# Nanobody substitutions against a bacterial YCII-related domain-containing protein

Target sequence: MFIFVLTYQKPLSEVEKYLGMHRTYLDINYKEGYFIASGRQDPRTGGVILCRAATKELALEIMKADPFYINKVATYDIIEFLPTKYADGFDRFI

Starting nanobody, numbered sequentially along the chain: QVQLVESGGGLVQAGGSLRLSCAASGYTSSITFEGWYRQAPGKERELVAGIFLRFGTAYYADSVKGRFTISRDNAKNTVYLQMNSLKPEDTAVYYCAAFRGGSDDEWYWGQGTQVTVSS

A model of the two together, with the target as the first chain:
Amino acid sequence: MFIFVLTYQKPLSEVEKYLGMHRTYLDINYKEGYFIASGRQDPRTGGVILCRAATKELALEIMKADPFYINKVATYDIIEFLPTKYADGFDRFI
Amino acid sequence: QVQLVESGGGLVQAGGSLRLSCAASGYTSSITFEGWYRQAPGKERELVAGIFLRFGTAYYADSVKGRFTISRDNAKNTVYLQMNSLKPEDTAVYYCAAFRGGSDDEWYWGQGTQVTVSS
């Protein structure tokens, strides 16, 4: 399971130019079952995406398809972890 | 070795349509994204539409959503941009781009094709 931590590299005015495409990217990956949750950081310095993929290679391919990454609007840090404790119902994402 | 060649640009009246083509050669299996970018005089280049090749999934800028359609002919290794309901603000040089994801990132760009929309 993967955590994508996005950090904006452009002013928020530039980020907003790509926000519609980024939201479409999120919607597609939710539909495909790769994304579990996502949200804006507070303060608004970036975002966080919780992703499941069978391999790190697949997770990297998914990450690099983000319009924010492609257009250098944001950089990504990737954290891989194995969920060993979780709330009831979360097991459907493992 | 990767080469992208755009065609189909031209002059069209507002409300009209154009279809851009991008013929690709020299691709490897590591190409993960194809897109159309545009640049108007004095403006920064912007992403218009793209395809994530693993799933054939399309992305669109809000300014073109519902008017433009990106598609791919896998047999011809060709990407298309169908542009409908064209507006003067769509006037730009349109570039085809391909992205190689993996251990080393690499971008490939076409030469560009001019689209001019007159009122």

All structures and outcomes here are computed, and none has been checked by experiment.

## The three CDR loops

Trial 1 makes Y59→F in the binder's CDR2. The parent is the starting design, which has no reliable pose from which to read contacts. Does the substitution reduce binding to the target?

Result: No, predicted binding is about the same, and the parent stays. F59 is modelled against target M21, T24, Y25 and I28, but removing the hydroxyl brings no clear gain.

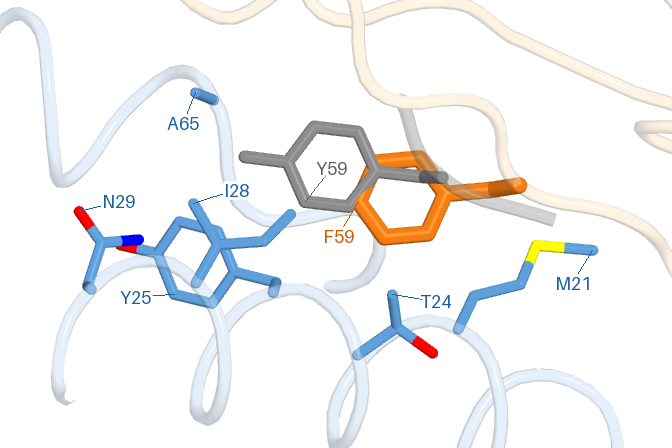
Y59→F near target M21, T24, Y25 and I28, with the old side chain gray, the new one orange and target residues blue. In every panel, a dashed line is a polar contact in that particular model; a bond that most other predictions lack is treated as absent in the text.

Trial 2 combines T32→I in CDR1 with F52→I in CDR2, again on the starting design, where neither old residue can be placed with confidence. Could the pair weaken the interaction?

Result: Unlikely; it should strengthen it greatly, and this design becomes the parent. Binder I32 lies against target K64 and A65, and binder I52 also meets A65. Compact, branched hydrocarbons may suit the small alanine and the lysine's nonpolar stem, though neither substitution can be credited alone.

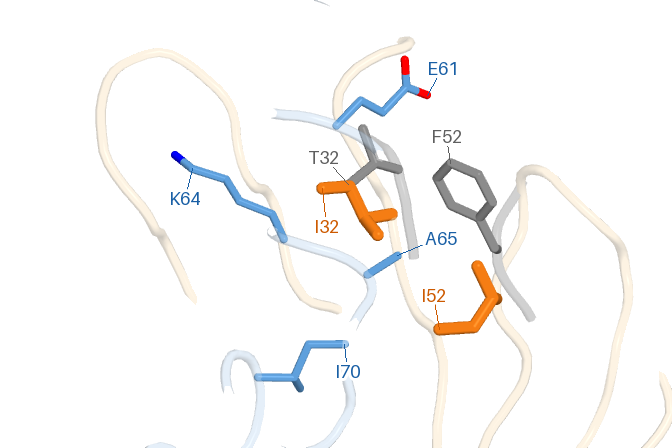
T32→I and F52→I with target E61, K64, A65 and I70.

Trial 3 makes R54→Y in CDR2. The arginine rests on target E61, forms a salt bridge with it and hydrogen-bonds to target Y34. What does the substitution do to the interaction?

Result: It is predicted to loosen it severely, so the parent stays. The variant has no dependable pose. A neutral, rigid ring cannot replace the charge pairing with E61, which probably helps anchor the loop.

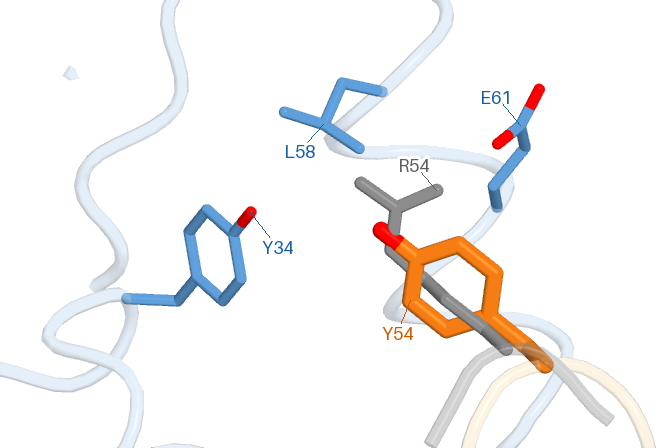
R54→Y with target Y34, L58 and E61.

Trial 4 makes G101→Q in CDR3, where the glycine's backbone hydrogen-bonds to target K64. Does this reduce binding?

Result: Yes, it reduces predicted binding and is dropped. Q101 leans on K64 in place of the backbone bond. Binder D105 also gains contact with K64, while binder I32 loses target A65. Glutamine may be too long to fit here without shifting its neighbours.

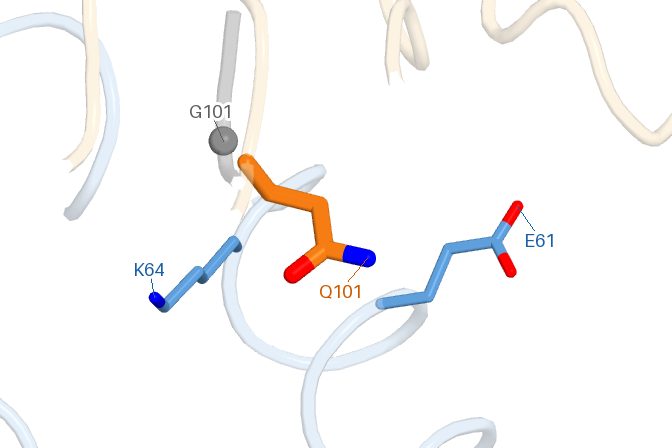
G101→Q with target E61 and K64.

Trial 5 makes F33→V in CDR1, where the phenylalanine sits against target I70. Could this weaken the interaction?

Result: Unlikely; it should strengthen it greatly, and V33 joins the parent. The valine touches both A65 and I70 of the target. Binder I32 trades target A65 for E61, I52 reaches target I28, and R54 gains target L58 while losing its hydrogen bond to Y34. The smaller hydrophobic side chain seems to let both loops settle more snugly on the helices.

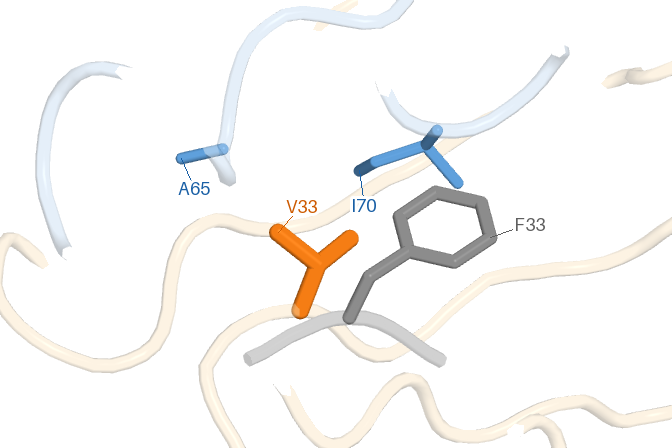
F33→V with target A65 and I70.

## CDR3 and binder position 59

Trial 6 makes G102→H in CDR3. This glycine donates or accepts a hydrogen bond with target K64 through its backbone. What happens to the interaction?

Result: Nothing notable; the modelled interaction holds and the parent stays. H102 has no lasting contact with the target, which suggests that this backbone bond is dispensable.

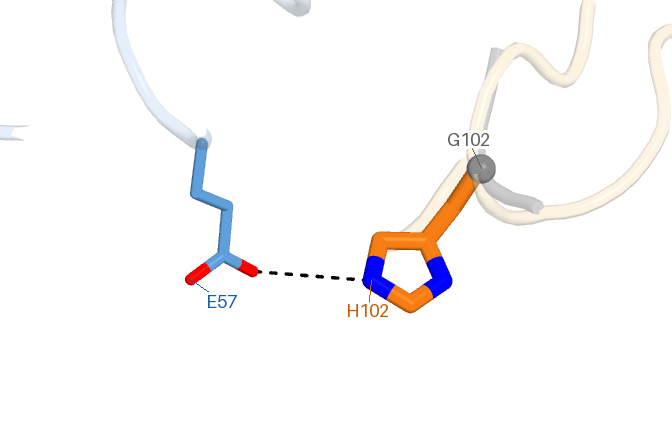
G102→H with target E57.

Trial 7 pairs Y59→H in CDR2 with F99→L in CDR3. The tyrosine covers target M21, T24 and P67, and the phenylalanine meets target Y69 and I70. Does the pair reduce binding?

Result: Yes, predicted binding falls sharply, and both substitutions are discarded. No reliable pose remains. Two hydrophobic contacts change at once, one to a smaller, more polar ring, so this trial alone cannot assign the blame.

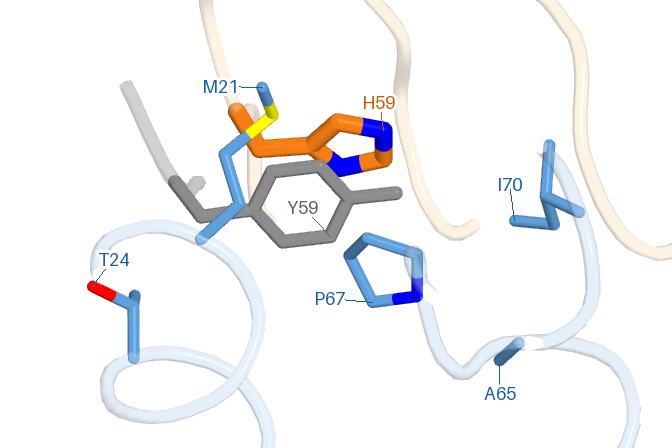
Y59→H with target M21, T24, A65, P67 and I70.

Trial 8 makes F99→E, replacing the CDR3 ring that lies on target Y69 and I70. Could this weaken the interaction?

Result: Yes, it likely weakens it severely, and the parent stays. E99 contacts target K64 instead, and the backbones of binder R100 and D104 hydrogen-bond to that lysine. Binder L47 moves from target Y18 to N71, Y37 loses its hydrogen bond to target N71, and I52 leaves target I28. A carboxylate probably cannot stand in for a nonpolar group beside I70, and the new contacts do not compensate.

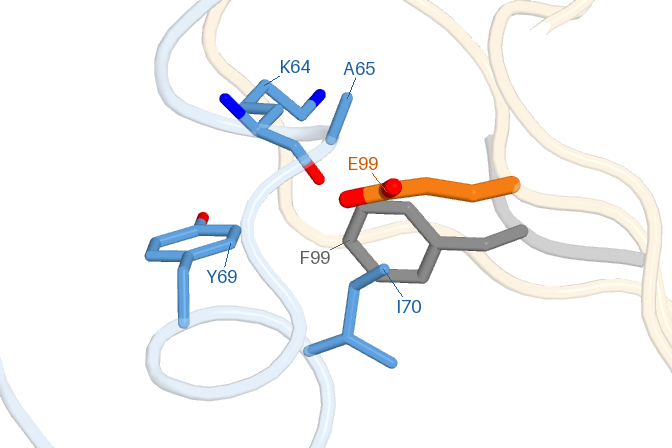
F99→E with target K64, A65, Y69 and I70.

Trial 9 makes G101→A at the CDR3 glycine whose backbone bonds to target K64. Say what this does to the interaction.

Result: Little changes in the prediction, and the parent is kept. A101 rests against K64, as does binder D105, and binder I32 regains target A65. A methyl group appears to fit where the longer glutamine was costly.

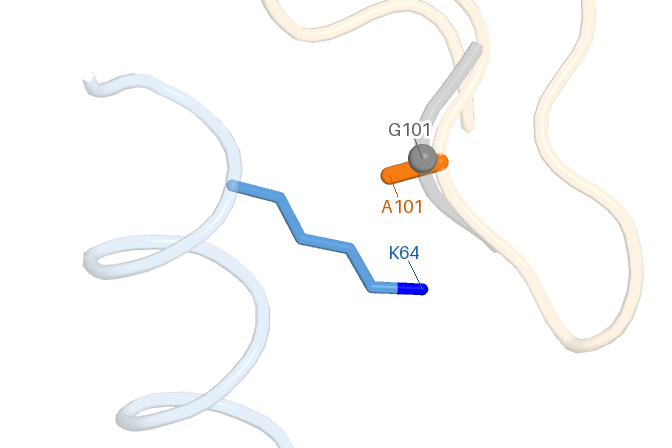
G101→A with target K64.

Trial 10 makes Y59→F in the current parent, whose tyrosine lies across target M21, T24 and P67. Does this reduce binding?

Result: No, computed binding holds, and the parent is unchanged. F59 keeps all three contacts, although binder V33 loses target I70 and binder L47 loses target Y18. The ring, more than the hydroxyl, seems to do the work on this largely nonpolar patch.

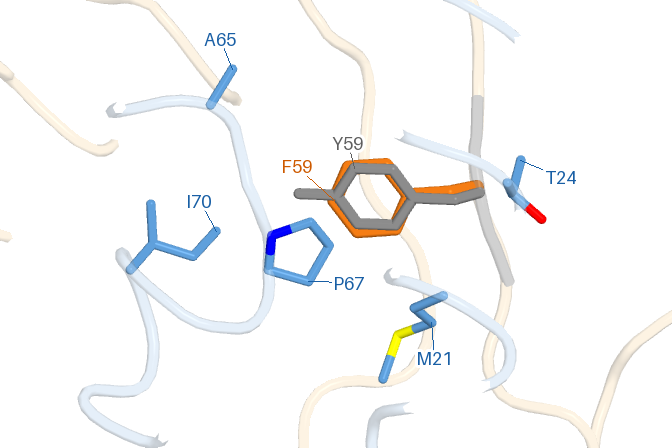
Y59→F with target M21, T24, A65, P67 and I70.

## CDR2 and the neighbouring loops

Trial 11 makes T57→A in CDR2, where the threonine touches target I28. Could this weaken the interaction?

Result: Unlikely; it should strengthen it, and A57 is carried forward. The alanine still touches I28, so the contacts alone do not explain the gain. A small side chain with no hydroxyl may simply sit more easily against isoleucine.

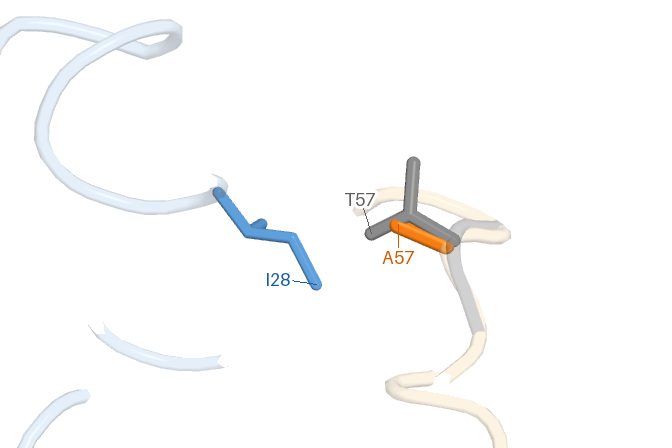
T57→A with target I28.

Trial 12 combines the binder's T28→L in CDR1 with S103→E in CDR3. Neither old residue touches the target consistently. What does the pair do to the interaction?

Result: Nothing notable; the predicted interaction holds and neither substitution is kept. Both new side chains also stay clear of the target, so the added hydrophobic surface and charge presumably find no partner.

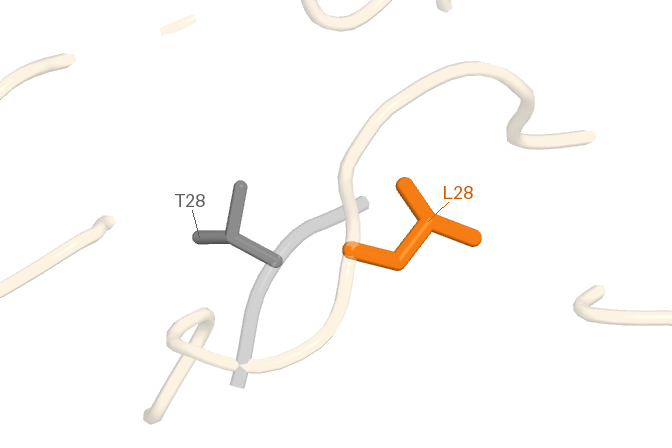
Binder T28→L, with no target residue close enough to draw.

Trial 13 makes L53→T in CDR2, at a leucine with no stable target contact. Does this reduce binding?

Result: No, binding is expected to hold, and the parent stays. T53 makes no stable contact either, and binder L47 slips off target Y18 at no evident cost. Although next to binder I52 and R54, position 53 seems to contribute little directly.

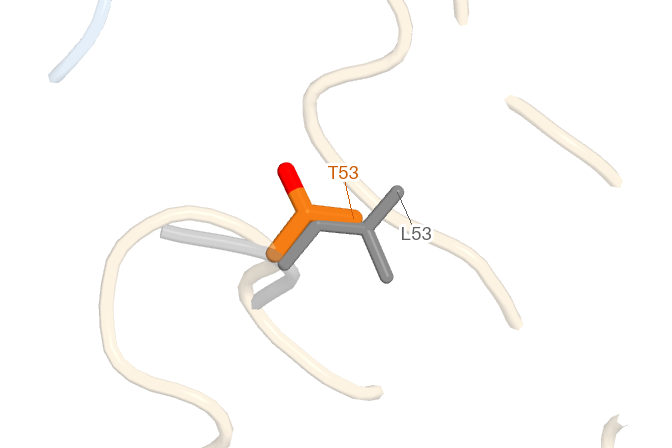
L53→T, with no target residue near enough to show.

Trial 14 makes G101→S in CDR3. In the present parent, the glycine only grazes target K64. Could this weaken the interaction?

Result: Unlikely; it should stay similar, so the parent is retained. Serine also just brushes K64, while binder D105 comes to rest against that lysine. The same D105 contact accompanies glutamine and alanine at 101, so side-chain size is the likelier explanation for their differing outcomes.

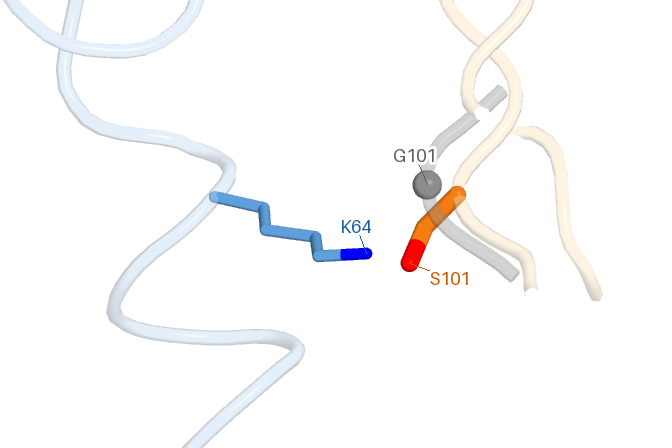
G101→S with target K64.

Trial 15 combines L53→T and G101→S. The binder's leucine has no regular partner, and its glycine lightly touches target K64. Say what the pair does to the interaction.

Result: The modelled interaction is much the same, and the parent stays. T53 remains out of contact and S101 skims K64. As in the separate trials, binder D105 gains packing with K64 and binder L47 loses target Y18, suggesting that the substitutions act independently.

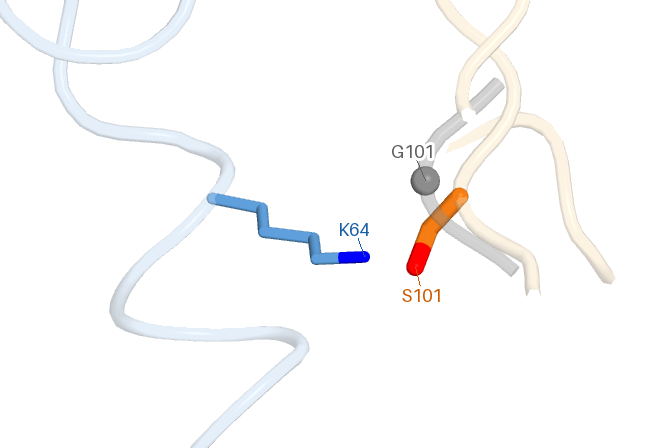
G101→S, from the paired substitution, with target K64.

## Charged and aromatic contacts in CDR2 and CDR3

Trial 16 makes R54→N in CDR2. The arginine lies along target L58 and E61 and forms a salt bridge with the glutamate. Does this reduce binding?

Result: Yes, it greatly reduces predicted binding and is rejected. N54 hydrogen-bonds to E61, but the salt bridge and the packing are gone. With both tyrosine and asparagine faring badly, the site probably needs arginine's combination of reach and positive charge.

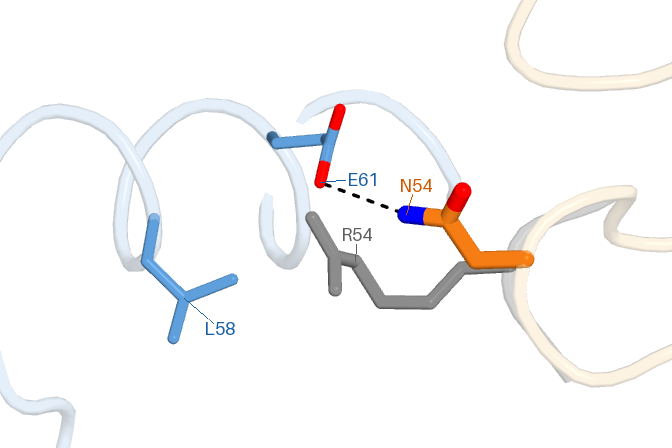
R54→N with target L58 and E61.

Trial 17 makes G102→S in CDR3, where the backbone hydrogen-bonds to target K64. Could this weaken the interaction?

Result: Unlikely; it should stay about level, and the parent is unchanged. Serine preserves the backbone bond. Since histidine loses that bond with a similar outcome, position 102 appears permissive.

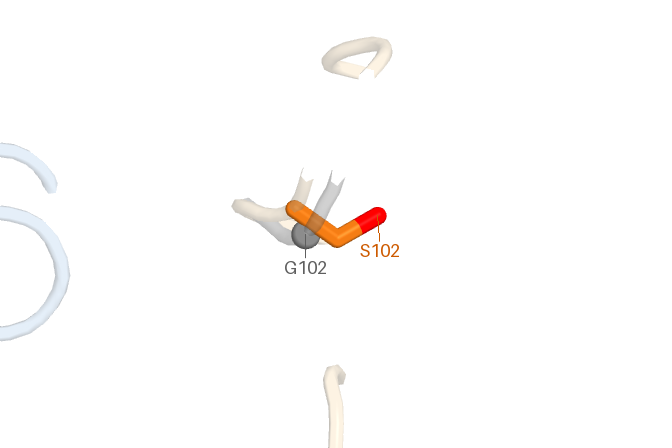
G102→S, with no target residue close enough to draw.

Trial 18 makes F99→L by itself, at the CDR3 ring contacting target Y69 and I70. What does this do to the interaction?

Result: Nothing notable; the predicted interaction holds and the parent stays. L99 only brushes target K64 and I70. Binder Y59 gains target Y25, D105 packs against target K64, L47 exchanges target Y18 for N71, and Y37 loses its packing on N71. Leucine is tolerated where glutamate is not, so nonpolar character probably matters more than the ring. This also points to Y59→H, or the combination, as the problem in trial 7, though the parent has since gained A57.

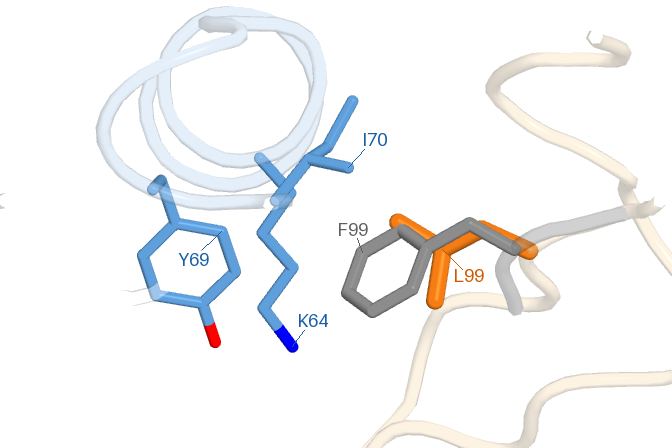
F99→L with target K64, Y69 and I70.

Trial 19 makes Y59→F on the parent carrying A57, with the tyrosine still on target M21, T24 and P67. Does this reduce binding?

Result: No, computed binding holds, and the parent stays. F59 meets the same three residues, while binder Y37 loses packing on target N71 and binder L47 leaves target Y18. The hydroxyl again looks optional.

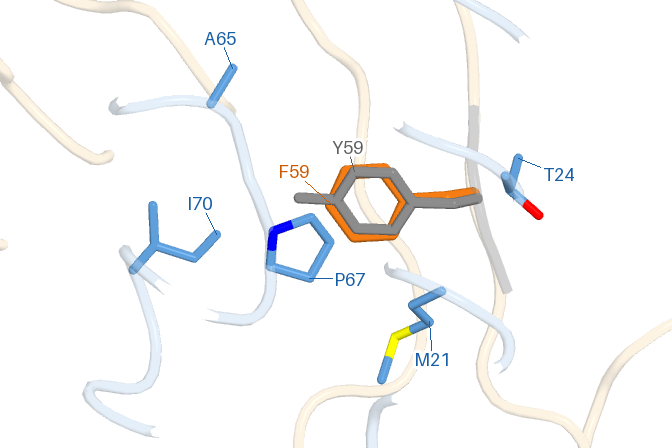
Y59→F with target M21, T24, A65, P67 and I70.

## The whole interface

The best design overall comes from trial 11 and carries T32→I, F33→V, F52→I and T57→A. It has a confident modelled interface and is predicted to bind far better than the starting nanobody.

Final sequence: QVQLVESGGGLVQAGGSLRLSCAASGYTSSIIVEGWYRQAPGKERELVAGIILRFGAAYYADSVKGRFTISRDNAKNTVYLQMNSLKPEDTAVYYCAAFRGGSDDEWYWGQGTQVTVSS

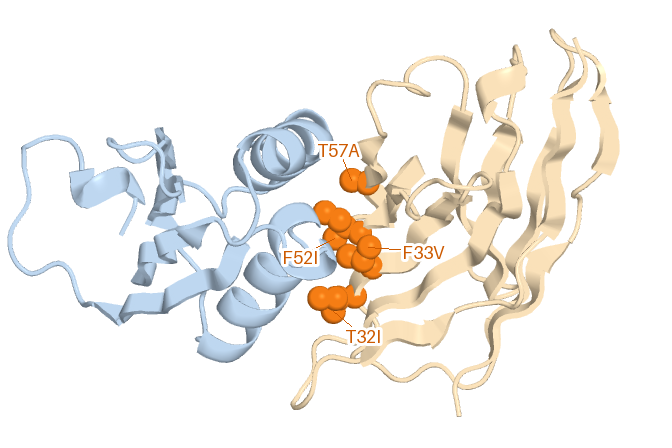
The final complex, with the target pale blue, the binder pale orange and the side chains that differ from the start as orange spheres.

The predictions favor compact hydrophobic side chains against the target's helices: binder I32 on E61 and K64, V33 on A65 and I70, I52 on I28 and A65, and A57 on I28. At binder position 54 they favor arginine, which lies along target L58 and pairs with E61. They also favor a phenylalanine or tyrosine ring at 59, over target M21, T24 and P67, and a nonpolar residue at 99, beside target I70.

Other modelled contacts are never tested by substitution. Binder F55 meets target I28, E32 and Y34, W107 meets target I70, and D105 forms a salt bridge with target K64 and a hydrogen bond with Y69. In the framework, Y37 hydrogen-bonds to target N71, L47 and A61 touch target M21, and E44 sits near the like charge of target E14.

Binder positions 28, 53, 102 and 103 accept the changes tried without gain, and 101 accepts small residues. The predictions argue against a bulky ring at 33, a neutral replacement for R54, a negative charge at 99, a long side chain at 101 and, less certainly, histidine at 59.